# Mutating a nanobody against a MaoC-like domain-containing protein

The target was a MaoC-like domain-containing protein from a Phycisphaeraceae bacterium.

Target sequence: MKKKAAVYRYDEIDIGSVHSFTRTITHDDVLKFAELSGDLNPLHLSEVFGRSSQFGKNVVHGMLTASLFSTLLGMYCPGEKCLYLGQTLQFKMPLFYEETVKVKGTVVNKVDALNILTMKTEIFRDKDLIVSGEAQIQLID

Starting nanobody, numbered sequentially along the chain: QVQLQESGGGLVQAGGSLRLSCAASGSPLSDYFVTWYRQAPGKQREWVATMSTGGTTAYASSVEGRFTLSRDNAKNTVYLQMNSLKPEDTAVYYCNLLRSSAEYWGQGTQVTVSS

In silico complex, binder last:
């Protein structure tokens, strides 16, 4: 777990650079997210409901999984000195409790006049793409 | 070890009310997500309502507006107030406690709603 946010200047970040980390999403994480967000949908929480669902077991909230992009941007790249402007999301596959994911960011564009990055943001379980999207972030000098 | 005892079931005419209780021993109920399930004969157990540790509630669409969860921490008990009961509500009702990697079930209490 990363304890200190990275500190990048805009000019230190290259198009094509890749930043990643891994995280296991636990059952306890799901309970905490349900409490925080108020999303108590039984698909995420009830073993009985999950077993009878199309997935055969409980699934992690898509938004909990996607919340790891906040960690990517705020702690890894660009880190401390950034403003998270926007994020698109596509939920490709379900994630189950106790699964480990790789969260990956790739810088795909820079707008120098505004100090804005576009990052391709992806979450994988092994080779399977679970969540995809793009983030736009402004570096703050 | 946590133990649960449901009570308050019985026979009631359609349109009537019952209040189910789920009393716990061995741990504070406020540490758990508390869920009521029900199971009618020949059917799968179905979700009825959940209360989070912080007291936020959610209800199945079939019972929303008619059933209400509440919690009394001093008595370590959760209540399911069931109003405007219908014959379709006839089932054994089960209390469930859930936290990270720990889950406990009560023995169930019968609710029978006559037409």
């Amino acid at each position: 777990m990363k304890k200190k946010a990275a500190v990048y200047r805009y000019d230190e970040i290259d198009i094509g650079s890749v930043h990643s980390f891994t995280r296991t999403i636990t059952h306890d994480d799901v309970l905490k997210f349900a409490e925080l967000s108020g999303d108590l949908n039984p698909l995420h929480l009830s073993e009985v409901f999950g077993r009878s669902s199309q997935f055969g077991k409980n699934v992690v909230h898509g938004m909990l999984t996607a919340s790891l992009f906040s960690t990517l941007l705020g702690m890894y790249c660009p880190g401390e000195k950034c403003l998270y402007l926007g994020q698109t999301l596509q939920f490709k596959m379900p994630l189950f409790y106790e699964e480990t994911v790789k969260v990956k960011g790739t810088v795909v564009n820079k707008v120098d006049a505004l100090n804005i990055l576009t990052m391709k943001t992806e979450i994988f379980r092994d080779k399977d793409l679970i969540v995809s999207g793009e983030a736009q972030i402004q570096l703050i000098d | 070890q946590v133990q649960l005892q449901e009570s308050g079931g019985g026979l009631v005419q359609a349109g009537g009310s019952l209040r189910l209780s789920c009393a716990a021993s061995g741990s504070p109920l406020s540490d758990y997500f508390v869920t009521w399930y029900r199971q009618a004969p020949g059917k799968q157990r179905e979700w009825v309502a959940t209360m989070s540790t912080g007291g936020t509630t959610a209800y199945a669409s079939s019972v929303e507006g008619r059933f209400t969860l509440s919690r009394d921490n001093a008595k370590n008990t959760v209540y399911l107030q069931m109003n405007s009961l219908k014959p379709e509500d006839t089932a054994v009702y089960y209390c469930n406690l859930l936290r990270s990697s720990a889950e406990y079930w009560g023995q169930g209490t019968q609710v029978t709603v006559s037409s």

All structures and effects on binding described here were computed, and none has been tested by experiment.

## Step 1: G54R + A58F

Both mutations lay in the binder's CDR2 loop. Gly54 hydrogen-bonded through its backbone to the target's Glu35, and Ala58 rested against the target's Leu40. Carrying G54R + A58F, the binder was predicted to attach more firmly, and this became the best design so far.

Arg54 formed a salt bridge with Glu35, while Phe58 lay across the target's Glu35, Gly38 and Leu40. The binder's Phe33 traded target Ala34 and Leu45 for Glu35, and its Tyr37 lost a hydrogen bond to target Ser46 but reached Pro42 and Phe49. Charge pairing and broader nonpolar contact were both plausible gains, though this step could not separate them.

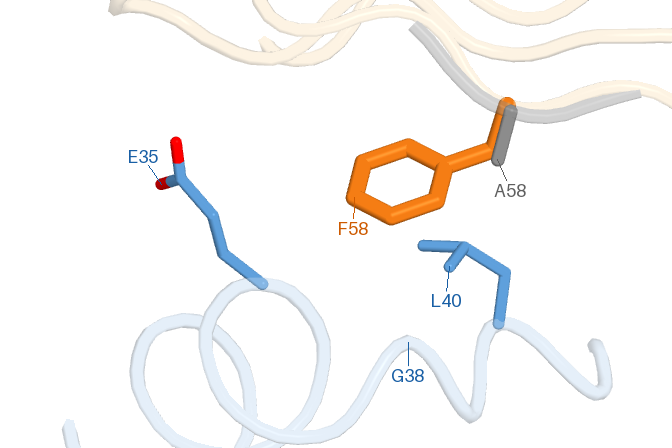
A58F beside target Glu35, Gly38 and Leu40, with the old binder laid onto the new pose, the old side chain gray, the new one orange and target residues blue. In every panel, a dashed line is a polar contact in that particular model; the description keeps to bonds found in a majority of the models.

## Step 2: T56S

The binder's Thr56, also in CDR2, only grazed the target's Glu35. The T56S variant was expected to bind on par with the best design so far, and it was not kept.

Ser56 made a hydrogen bond to Glu35. Such a bond may add little when both partners must give up bonds to water to form it.

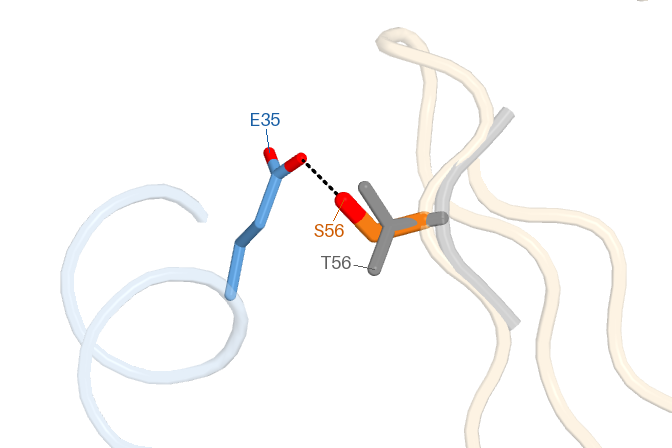
T56S with the target's Glu35.

## Step 3: S52G

Ser52 in the binder's CDR2 sat against the target's Glu35 and hydrogen-bonded to it. With S52G engineered in, the model made the binder a far looser partner, and the mutation was dropped.

Gly52 hardly reached Glu35. New hydrogen bonds to that glutamate from the binder's Thr53 and the backbone of Arg54 did not compensate. The serine hydroxyl was probably a well-placed anchor, and glycine may also have made the loop too flexible.

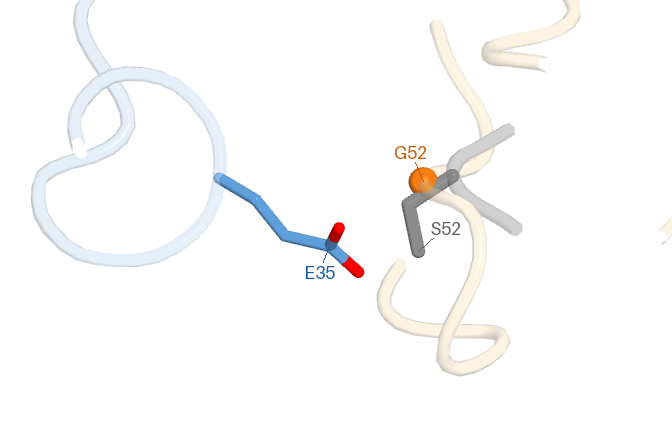
S52G with the target's Glu35.

## Step 4: F33Q + S100H

The binder's Phe33, in CDR1, lay against the target's Leu31, Glu35 and Leu40, and its Ser100, in CDR3, touched the target's Asp28. Carrying F33Q + S100H, the binder was predicted to attach far less firmly, so the pair was discarded.

The variant could not be placed reliably on the target, leaving no new contacts to read. Polar glutamine may have been a poor substitute for a ring against leucines, or histidine may have been too bulky near Asp28. Either or both could have been responsible.

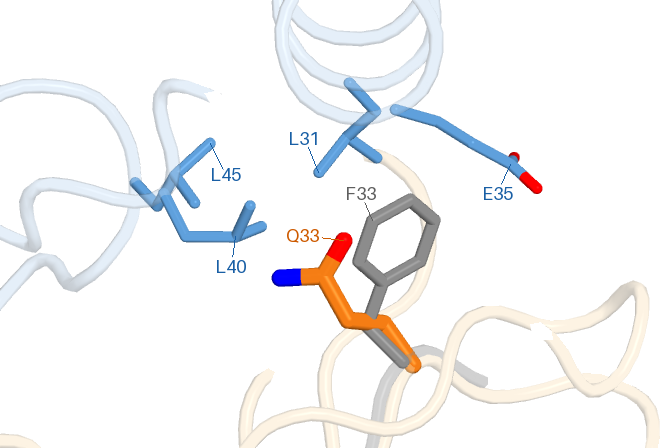
F33Q near target Leu31, Glu35, Leu40 and Leu45, with the variant laid onto the earlier design's pose.

## Step 5: S52K

This mutation replaced the binder serine that hydrogen-bonded to the target's Glu35 with a long, positively charged lysine. The S52K variant was expected to show much weaker binding than the best design so far and was set aside.

No dependable binding arrangement emerged. Lysine can pair with glutamate, but a position already within a serine's reach of Glu35 probably offered too little room for it.

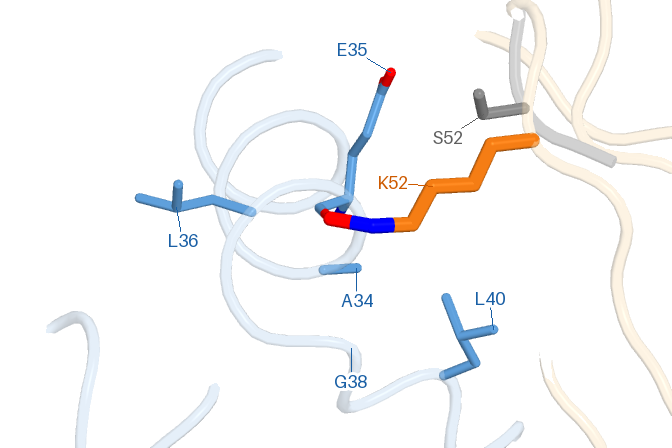
S52K near the target's Ala34, Glu35, Leu36, Gly38 and Leu40.

## Step 6: E103R

Glu103 in the binder's CDR3 lay against the target's Ser46 and hydrogen-bonded to it and to the backbone of Glu47, while sitting near Glu47's negative charge. With E103R engineered in, the binder was predicted to be a far looser partner, so Glu103 stayed.

The model gave no trustworthy placement. Reversing the charge should have removed a repulsion, but an arginine side chain cannot accept hydrogen bonds as a carboxylate does. Those bonds probably mattered more than the nearby like charge.

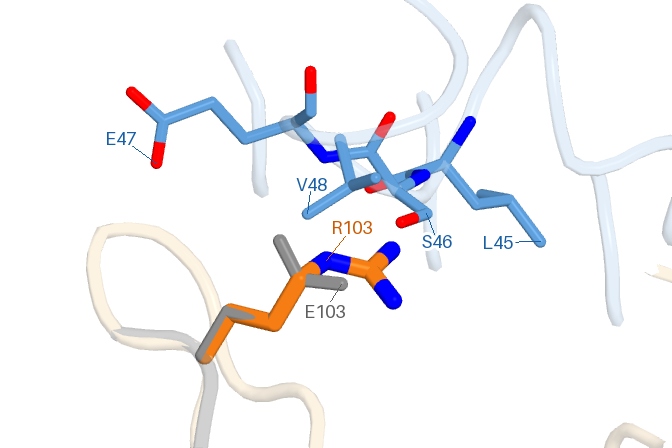
E103R near target Leu45, Ser46, Glu47 and Val48, with the variant laid onto the earlier design's pose.

## Step 7: D31R + F58Q

The binder's Asp31, in CDR1, had no lasting contact with the target, whereas its Phe58 covered the target's Glu35, Gly38 and Leu40. Carrying D31R + F58Q, the binder was predicted to attach with about equal firmness, and the pair was not adopted.

Arg31 found no steady partner either, Gln58 kept only Leu40, and the binder shifted on the target. Its Phe33 left Leu40 and regained Ala34 and Leu45, while its Tyr37 gave up Pro42 and Phe49 and recovered the hydrogen bond to Ser46. This rearrangement may have offset the lost ring, suggesting that Phe58 was replaceable, at least alongside D31R.

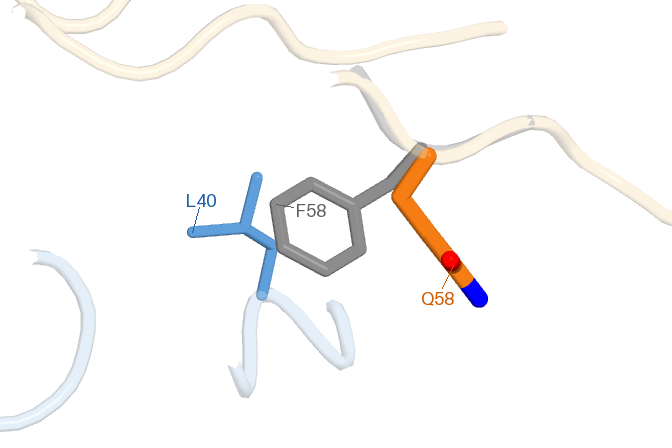
F58Q beside target Leu40, with the old binder laid onto the new pose.

## Step 8: F33Y

This mutation added a hydroxyl to the binder ring that rested on the target's Leu31, Glu35 and Leu40. The F33Y variant was expected to bind much more weakly than the best design so far and was not retained.

Its position on the target was uncertain. The ring probably fitted snugly in a largely nonpolar spot, where a hydroxyl would have been crowded or left without a hydrogen-bonding partner.

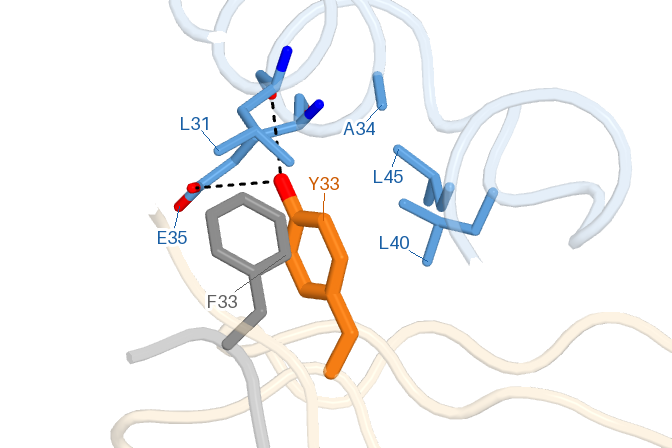
F33Y near the target's Leu31, Ala34, Glu35, Leu40 and Leu45.

## Step 9: S52R

Here arginine replaced the binder's Ser52 and its hydroxyl bond to the target's Glu35. With S52R engineered in, the target was predicted to find the binder a far looser partner, and the serine remained.

The model did not settle on a credible complex. Together with the glycine and lysine results, this suggested that position 52 needed a small hydrogen-bonding side chain, for which positive charge was no substitute.

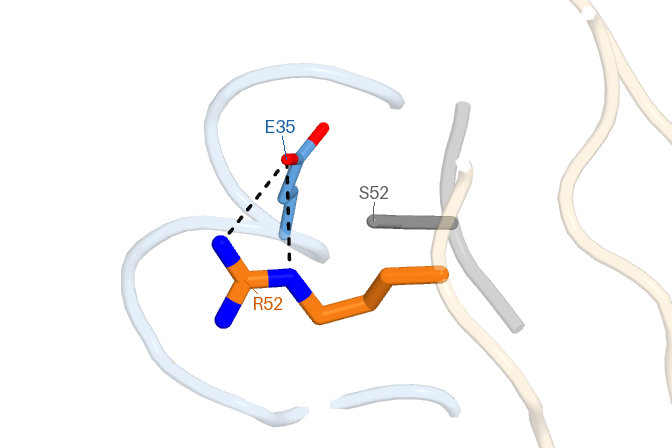
S52R with the target's Glu35.

## Step 10: S100D

The binder's Ser100 leaned against the target's Asp28. Carrying S100D, the binder was predicted to attach far less firmly, and the mutation was abandoned.

No reliable contacts could be assigned. Repulsion between neighboring aspartates was a likely cause, though the position may simply have tolerated little beyond serine's size.

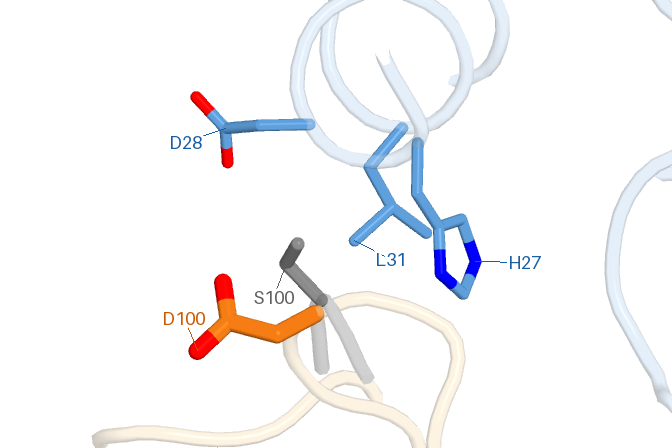
S100D near target His27, Asp28 and Leu31, with the variant laid onto the earlier design's pose.

## Step 11: R99Q

Arg99 in the binder's CDR3 only brushed the target's His27 and Leu31. The R99Q variant was expected to show much weaker binding than the best design so far, so it was not carried forward.

The variant had no well-defined place on the target. Arginine's faint contacts did not explain so large a loss, and an effect on the shape of CDR3 was one possibility.

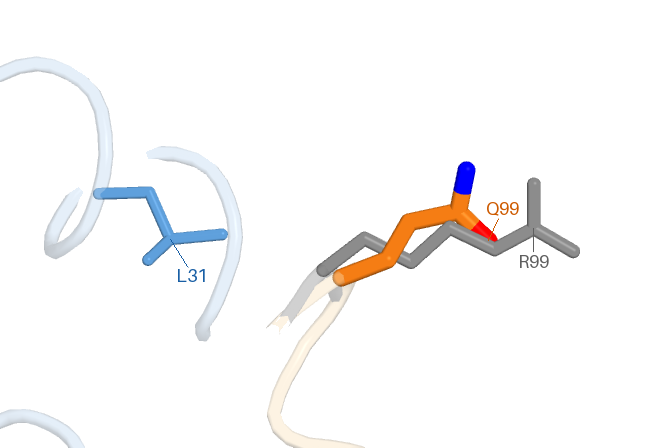
R99Q near target Leu31, with the variant laid onto the earlier design's pose.

## Step 12: F33I

Isoleucine replaced the binder's Phe33, which contacted the target's Leu31, Glu35 and Leu40. With F33I engineered in, the binder was modeled as a far looser partner, and Phe33 was kept.

The model offered no convincing bound arrangement. Isoleucine is hydrophobic but shorter and branched, and probably could not cover the same surface. Read with F33Y, this pointed to a need for phenylalanine's particular shape as well as its nonpolar character.

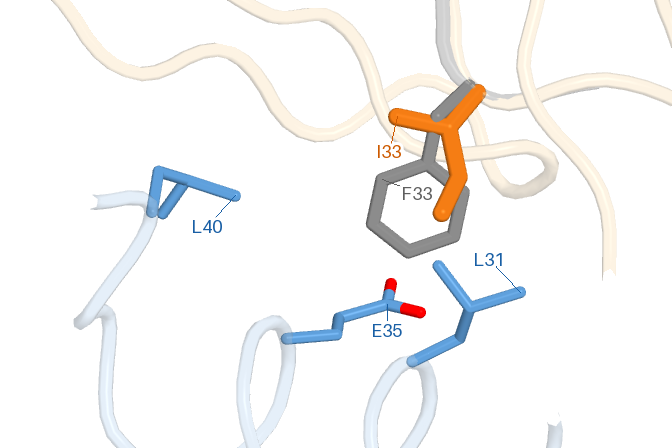
F33I near target Leu31, Glu35 and Leu40, with the variant laid onto the earlier design's pose.

## Step 13: R99S

This time serine replaced the binder's Arg99, with its glancing contacts to the target's His27 and Leu31. Carrying R99S, the binder was predicted to attach more firmly, and it became the best design so far, retaining G54R + A58F.

Ser99 touched the same residues just as lightly, and the gains appeared elsewhere. The binder's Ser100 now rested against His27 and hydrogen-bonded to it through its own backbone, and its Thr56 gained a hydrogen bond to the target's Glu35. A small residue may have let CDR3 settle closer. Removing the charge could not have been the whole explanation, since glutamine had done that too.

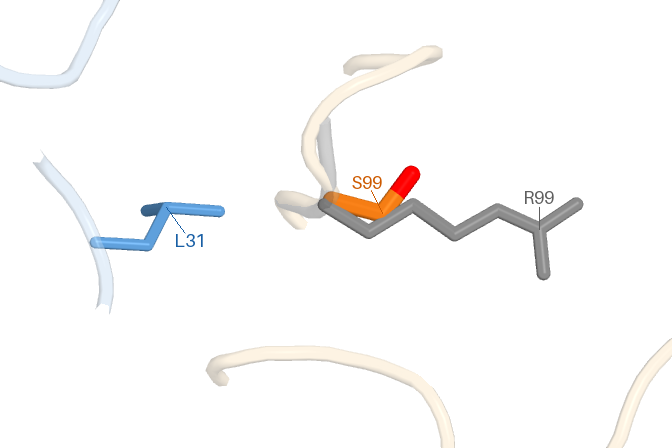
R99S with the target's Leu31.

## Step 14: T56R

In the updated design, the binder's Thr56 hydrogen-bonded to the target's Glu35. The T56R variant was expected to show stronger binding, and it took over as the best design so far.

Arg56 hydrogen-bonded to the backbone of Glu35, with no salt bridge modeled. Its long side chain could reach a main-chain oxygen, and its charge probably suited the acidic neighborhood. Serine had offered neither reach nor charge, although it was tried before R99S was present.

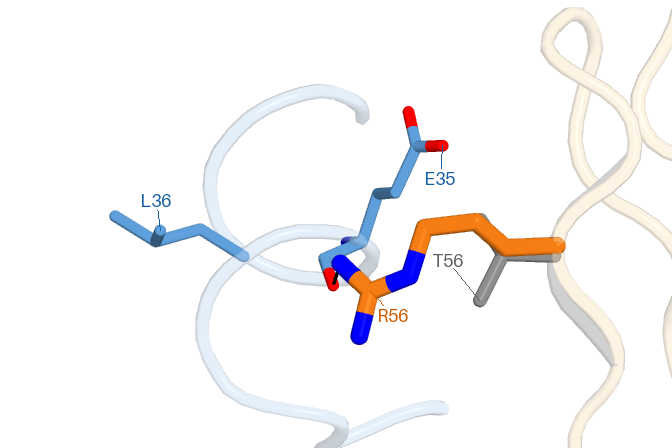
T56R with the target's Glu35 and Leu36.

## Step 15: L98Y + S100M

In the binder's CDR3, Leu98 nestled against the target's Leu31 and Leu45, while Ser100 touched His27 and Asp28 and made its backbone hydrogen bond to His27. With L98Y + S100M engineered in, the binder was predicted to be a far looser partner, and neither mutation was kept.

The complex could not be modeled with confidence. Both replacements were larger and may have crowded CDR3 away from the target, but their effects could not be told apart.

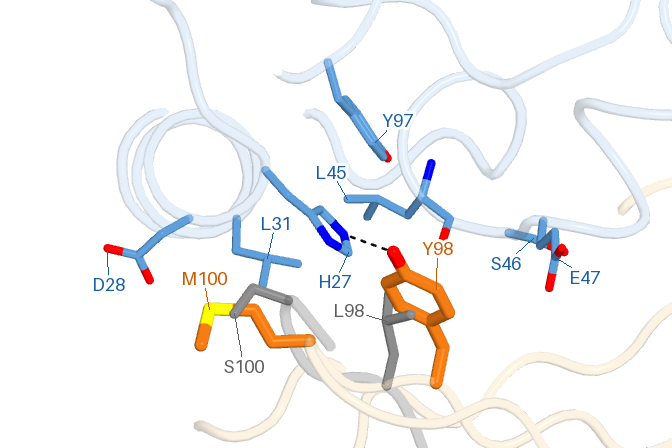
L98Y + S100M near the target's His27, Asp28, Leu31, Leu45, Ser46, Glu47 and Tyr97.

## Step 16: R54N

The binder's Arg54 formed a salt bridge with the target's Glu35. Carrying R54N, the binder was predicted to attach far less firmly, so the arginine stayed.

Asn54 still hydrogen-bonded to Glu35, but without a charge. Because this mutation came alone, it supported the inference that the salt bridge mattered, and that Arg54 had contributed to the gain in step 1.

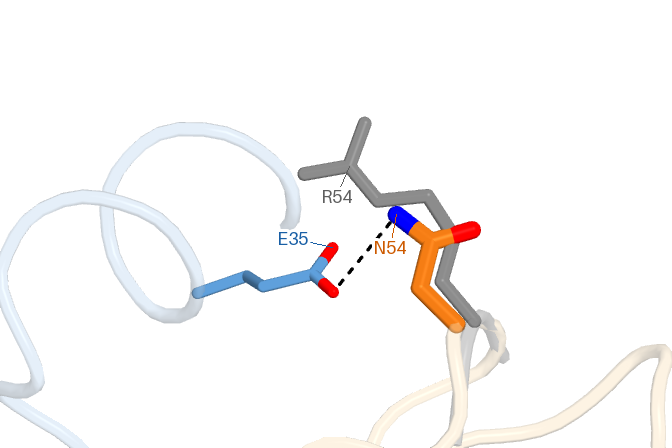
R54N with the target's Glu35.

## The final design

The best design overall came from step 14 and carried G54R + T56R + A58F + R99S. It was predicted to bind far more strongly than the starting nanobody, with a confidently modeled interface.

Final sequence: QVQLQESGGGLVQAGGSLRLSCAASGSPLSDYFVTWYRQAPGKQREWVATMSTRGRTFYASSVEGRFTLSRDNAKNTVYLQMNSLKPEDTAVYYCNLLSSSAEYWGQGTQVTVSS

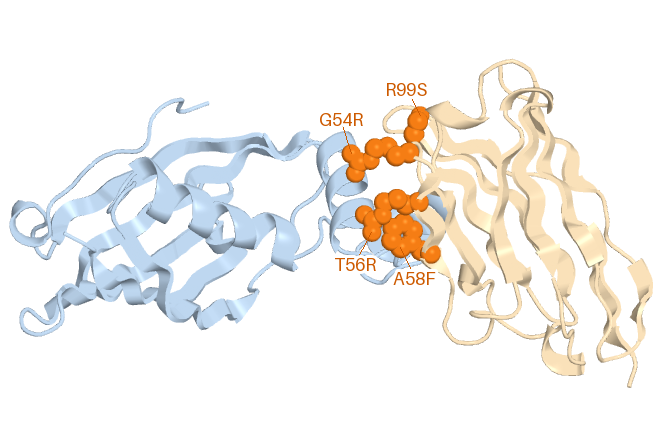
The whole final complex, with the target pale blue, the binder pale orange and the side chains that differ from the start shown as orange spheres.

## What this target wants from a binder

The predictions favored a CDR2 gathered around the target's helical Glu35: a small hydroxyl at binder position 52, arginine at 54 for the salt bridge, and arginine at 56 reaching the backbone.

They also favored nonpolar cover for the target's Leu31, Leu40 and Leu45, with binder Phe33 especially sensitive, Leu98 alongside it and Phe58 apparently more negotiable. The binder's Tyr37, Arg45, Trp47, Thr50 and Trp105 together extended the interface over the target's Leu40, Pro42, Val48 and Phe49, but were never varied. In CDR3, the models preferred small serines at 99 and 100 near the target's His27, and Glu103 hydrogen-bonding to target Ser46 and the Glu47 backbone.

The predictions argued against glycine or long basic residues at binder position 52, tyrosine or isoleucine at 33, asparagine at 54, glutamine at 99, aspartate at 100 and arginine at 103. Bulkier residues at 98 and 100 were also disfavored, though tried only in pairs of mutations. Positive charge was favored at the CDR2 positions that apparently had room for it, but a nearby target glutamate was not in itself a reason to add one.